# Reading a nanobody interface on acyl carrier protein

We start with a nanobody modelled against acyl carrier protein from Pseudomonas. Its binding loops sit over the target's N-terminal stretch and neighbouring helices, while its framework leans on the C-terminal helix.

Target: MIMETLEQRVKRVVASELAVDLAQIGNQDSFVGNLGADSLARVELVTALETEFELTIPDDQADSLQTVQQVIDYLRQASEQAVPA

Starting design: QLQLVESGGGLVQAGGSLRLSCTASGSTYIMGWFRQGPGKEREFVASIWTADGSIYYADSVKGRFTISRDNAKNTLYLQMNSLKSEDTAVYYCAAVSYSSPGAAYSHWGKGTRVTVSS

All structures and effects on binding here are computed rather than measured, so they may be mistaken. Numbering is sequential along each chain.

In the binder's first loop, CDR1, Y29 lies against target M3 and R9. In CDR2, T50, A51 and D52 cover the target's loop residues M3 and T5, and W49 meets target L6 and R76. From CDR3, Y98 reaches target M3, the backbones of P101 and A103 hydrogen-bond to target R9 and F53 respectively, and Y105 rests on target S79. Binder F44 touches target E80, and binder Y56 touches target R76.

Each variant is built on and compared with the best so far, which we call the working design.

## 1. Y29->N

First, asparagine replaces binder Y29, which lies against target M3 and R9 and hydrogen-bonds to R9 and the E4 backbone. The variant ranks far worse. No reliable pose emerges, but a short amide probably cannot span what the ring does.

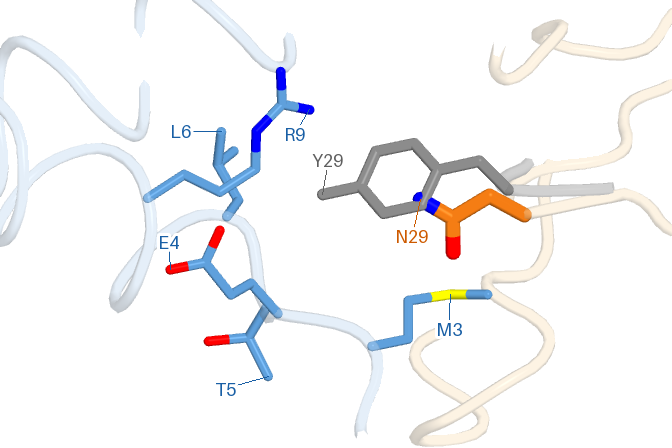
Y29->N is overlaid on the working design's pose near target M3, E4, T5, L6 and R9, with the old side chain gray, the new one orange and target residues blue. Each close-up shows one of several predicted models, with close polar atoms joined by dashes; only those that persist from model to model count as bonds in the text.

## 2. G102->S

In CDR3, serine replaces a glycine that only grazes target F53 and E54. This one ranks worse. Its placement is uncertain, and the contacts offer no explanation.

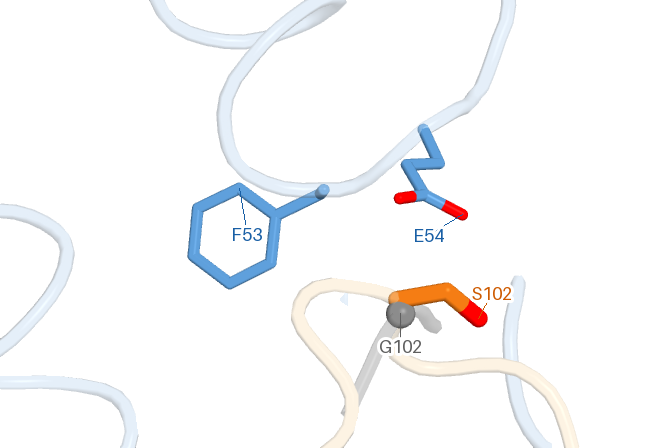
G102->S is shown beside target F53 and E54.

## 3. Y29->D

Now aspartate takes the place of binder Y29, next to target M3, E4 and the positively charged R9. The ranking is far worse, with no dependable pose. A complementary charge apparently cannot make up for the ring.

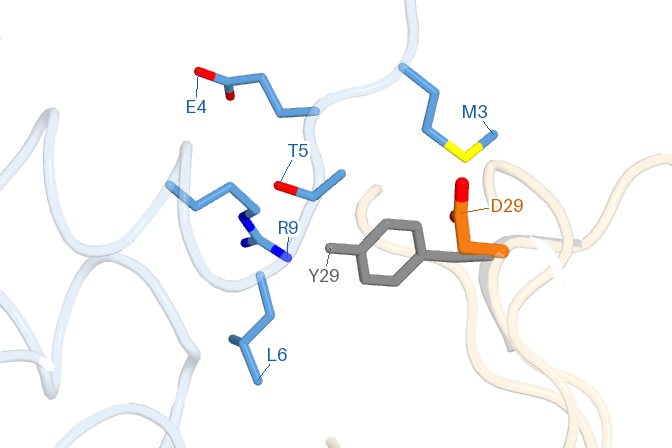
Y29->D is overlaid on the working design's pose near target M3, E4, T5, L6 and R9.

## 4. A103->Y

Binder A103 meets target F53 through a hydrogen bond between backbones. With tyrosine here, the design ranks far worse and cannot be placed with confidence. The large, rigid ring may not fit the available space.

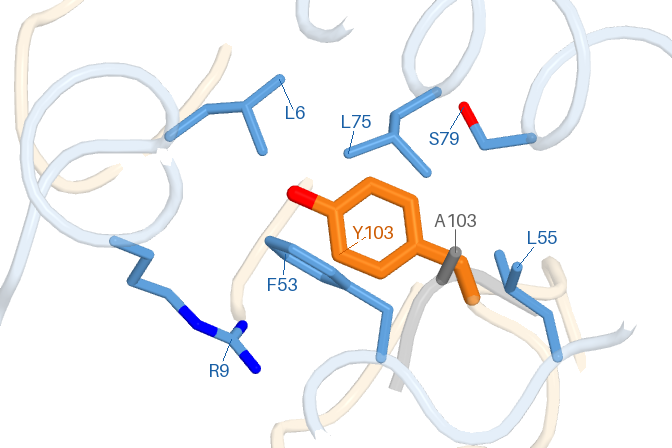
A103->Y appears among target L6, R9, F53, L55, L75 and S79.

## 5. A51->N

Over in CDR2, A51 nestles against target M3 and T5, and it becomes asparagine. The result ranks far worse. Without a trustworthy pose, we can only suspect that the amide is too large or too polar.

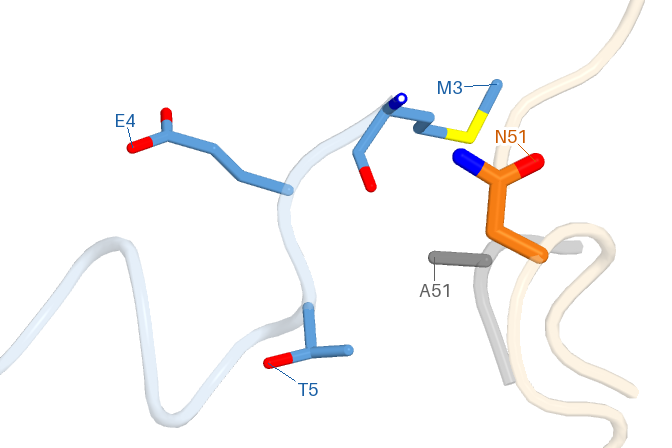
A51->N is overlaid on the working design's pose near target M3, E4 and T5.

## 6. A51->G

What about glycine, which removes the same alanine's methyl group from beside target M3 and T5? It ranks far worse, leaving the pose unresolved. Since both larger and smaller residues suffer, alanine may supply a close fit while steadying the loop.

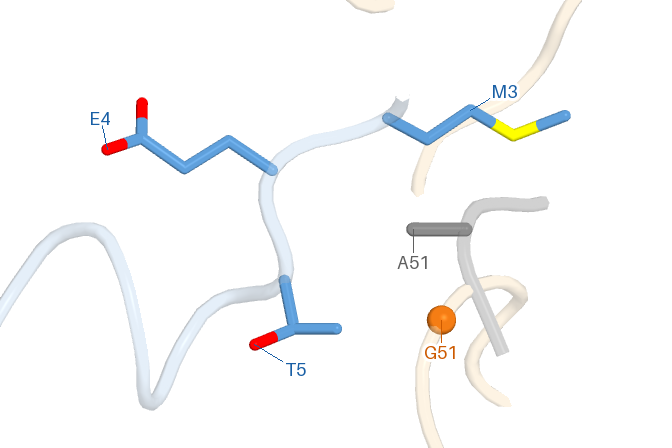
A51->G is shown with target M3, E4 and T5.

## 7. Y29->R

Next, arginine stands in for the binder tyrosine that contacts target M3, E4 and R9. This substitution ranks far worse and yields no clear pose. Losing the ring is the likely cost, perhaps compounded by repulsion from target R9.

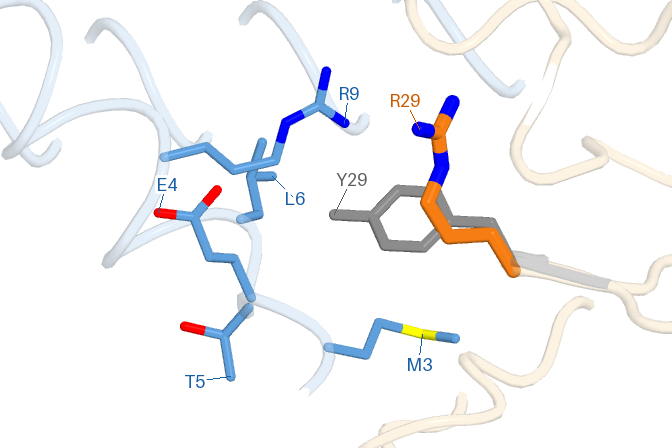
Y29->R is overlaid on the working design's pose near target M3, E4, T5, L6 and R9.

## 8. G102->H

We return to binder G102, at the fringe of target F53 and E54, with histidine. The ranking is about the same, so glycine stays. Histidine rests on target E54 and binder F34 reaches target Q81, but binder W49 leaves target R76 and binder A103 loses its hydrogen bond to target F53. Gains and losses may cancel. Bulk alone therefore seems unlikely to explain the serine result.

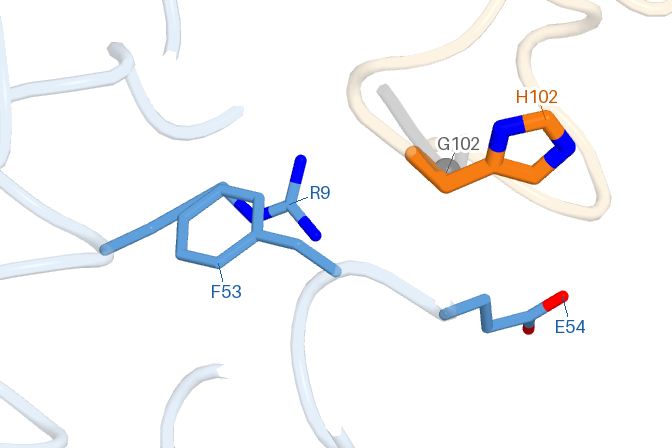
G102->H appears beside target R9, F53 and E54.

## 9. Y29->T

Threonine offers a hydroxyl on a short side chain where binder Y29 engages target M3, E4 and R9. It ranks far worse, with no convincing pose. Polar, acidic and basic replacements have now fared alike, suggesting that this site needs tyrosine's combination of flat surface and reach.

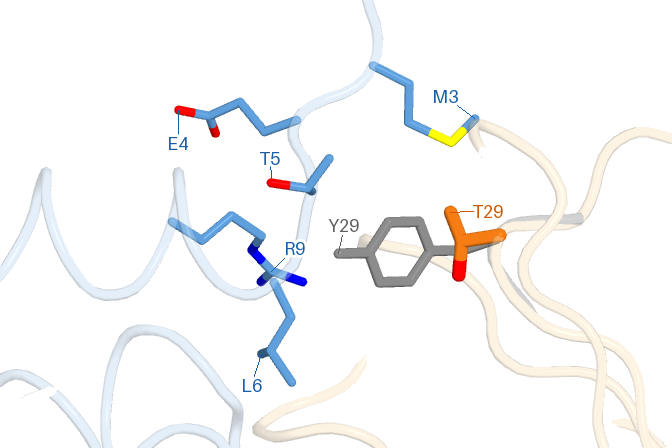
Y29->T is overlaid on the working design's pose near target M3, E4, T5, L6 and R9.

## 10. Y56->V

Just past CDR2, Y56 lies against target R76 on the C-terminal helix. Putting valine there makes the ranking far worse. The pose is uncertain, but aromatic rings often stack well with arginine, and valine probably cannot replace that surface.

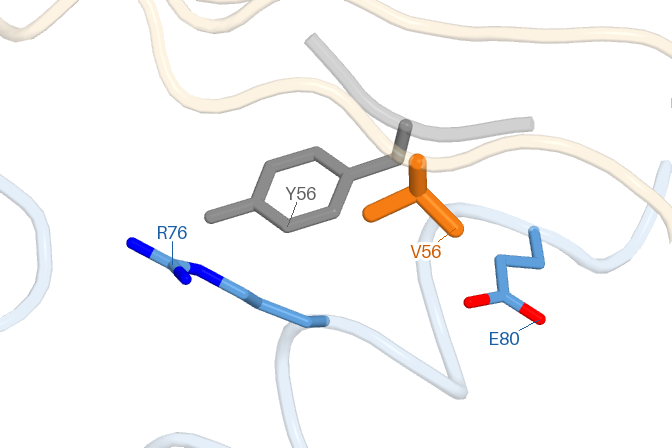
Y56->V is shown with target R76 and E80.

## 11. Y98->E

In CDR3, glutamate replaces Y98, which touches target M3. The variant ranks far better and becomes the working design.

Glutamate still touches M3. Binder P101 now settles against target R9, while binder Y29 loses its hydrogen bond to the target's E4 backbone. Removing the bulky ring may let CDR3 seat more closely, although these modest shifts do not fully explain so large a gain.

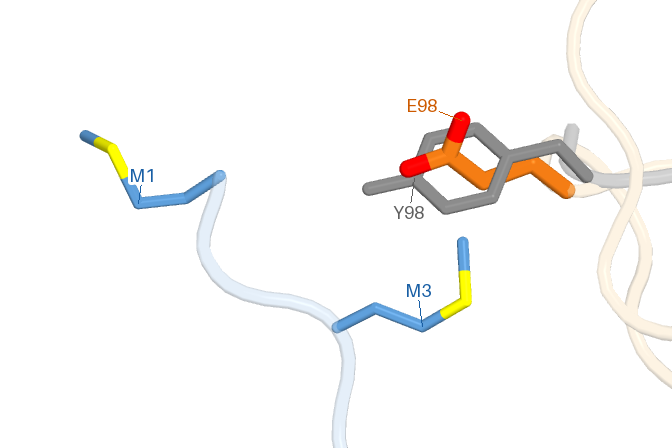
Y98->E appears beside target M1 and M3.

## 12. T50->I

Binder T50 also touches target M3, and here it becomes isoleucine. This ranks better, so we carry it forward with E98. Isoleucine keeps the M3 contact, and binder Y29 regains its hydrogen bond to target E4. A fully nonpolar side chain is plausibly a better neighbour for methionine.

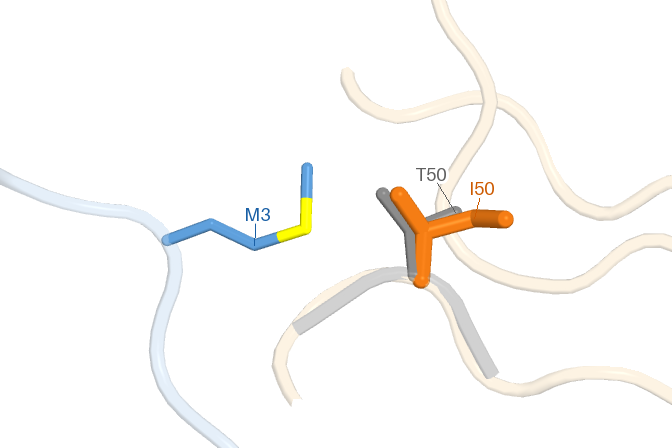
T50->I is shown next to target M3.

## 13. I50->M

Now methionine replaces that isoleucine against target M3. The ranking hardly moves, and we keep I50. The contact with M3 persists, which suggests that hydrophobic character matters more here than exact shape.

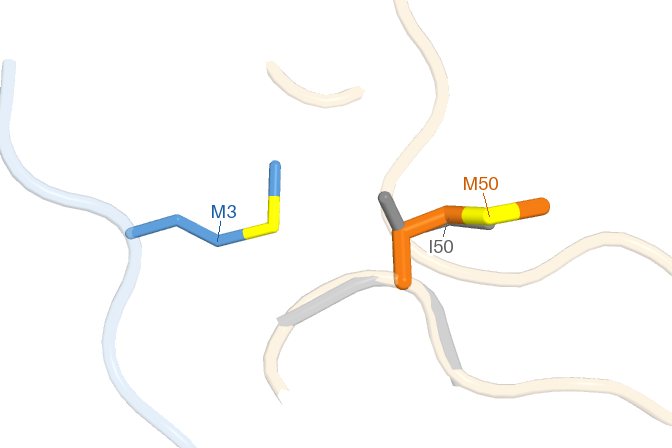
I50->M is shown next to target M3.

## 14. A103->I

Isoleucine goes in at binder A103, whose backbone hydrogen-bonds to that of target F53. The design ranks better, and I103 joins the working design.

The new side chain lies against target F53, L55, L75 and S79, and its backbone now hydrogen-bonds to S79 instead. Binder P101 gains contact with target E54, though binder S100 loses a hydrogen bond to E54 and binder Y29 no longer packs against target R9. Filling this largely hydrophobic hollow probably outweighs those losses, with a branched aliphatic group fitting where tyrosine apparently does not.

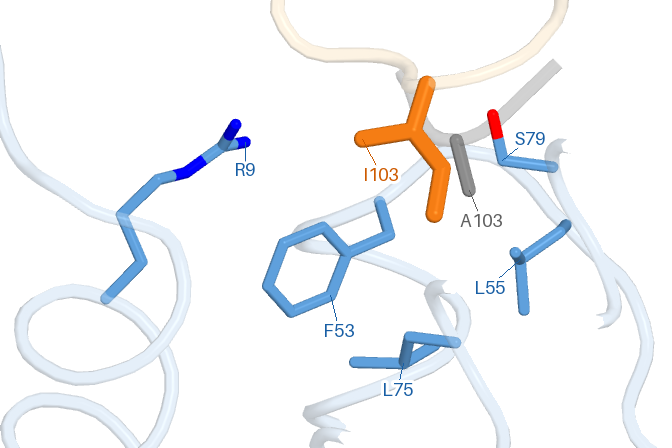
A103->I appears among target R9, F53, L55, L75 and S79.

## 15. I103->V

Valine trims a carbon from binder I103, which touches target F53, L55, L75 and S79. The two designs rank about level, and isoleucine stays. Valine keeps F53 and S79 but gives up L55, L75 and the backbone hydrogen bond, so those extra contacts may not be essential.

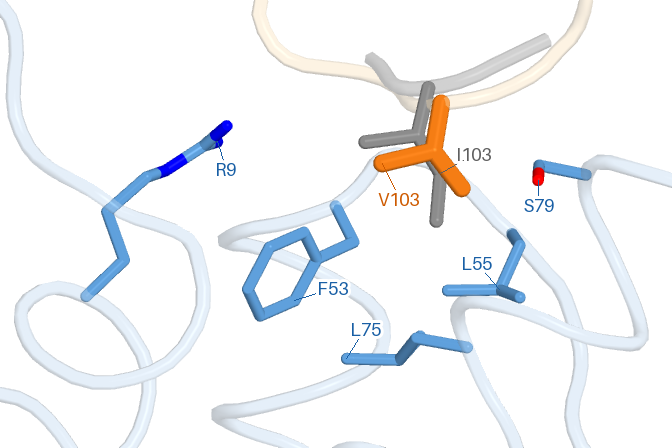
I103->V appears among target R9, F53, L55, L75 and S79.

## 16. D52->Y

In CDR2, tyrosine replaces D52, which rests on target T5. The variant ranks far worse, so aspartate remains.

Tyrosine keeps T5 and adds packing and a hydrogen bond with target Q8. Elsewhere, however, binder Y29 loses target M3, binder W49 loses target R76, and binder A51 loses target T5. Accommodating the ring may shift the nanobody away from more valuable contacts.

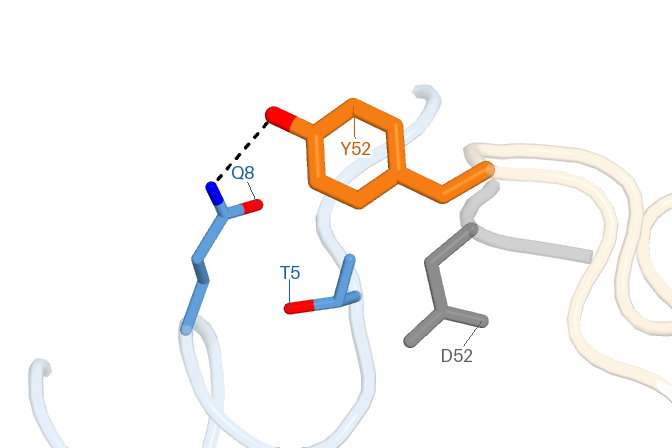
D52->Y is shown with target T5 and Q8.

## What this target wants

The best design overall carries Y98->E, T50->I and A103->I. It ranks far better than the start, and its interface is predicted with confidence.

Final design: QLQLVESGGGLVQAGGSLRLSCTASGSTYIMGWFRQGPGKEREFVASIWIADGSIYYADSVKGRFTISRDNAKNTLYLQMNSLKSEDTAVYYCAAVSESSPGIAYSHWGKGTRVTVSS

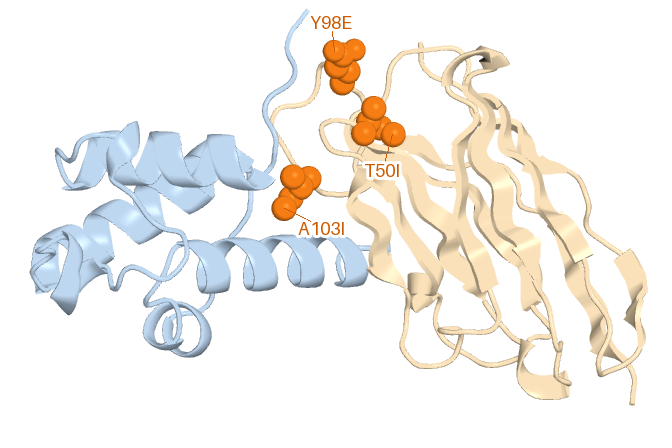
The final complex shows the target in pale blue and the binder in pale orange, with side chains that differ from the start as orange spheres.

The predictions favor a binder that surrounds target M3, using tyrosine at 29, a nonpolar residue such as isoleucine or methionine at 50, alanine at 51, and glutamate over tyrosine at 98. They also favor isoleucine or valine at binder 103, against target F53 and S79, and tyrosine at binder 56, against target R76. Binder F34, F44, W49, P101, Y105 and W108 complete the modelled interface, although no variant tests them.

They argue against trading the rings at binder 29 and 56 for the nonaromatic residues tried, against glycine or asparagine at 51, against serine at 102, and against tyrosine at 52 or 103. Added bulk is favored where it is moderate, nonpolar and faces a hydrophobic patch on the target.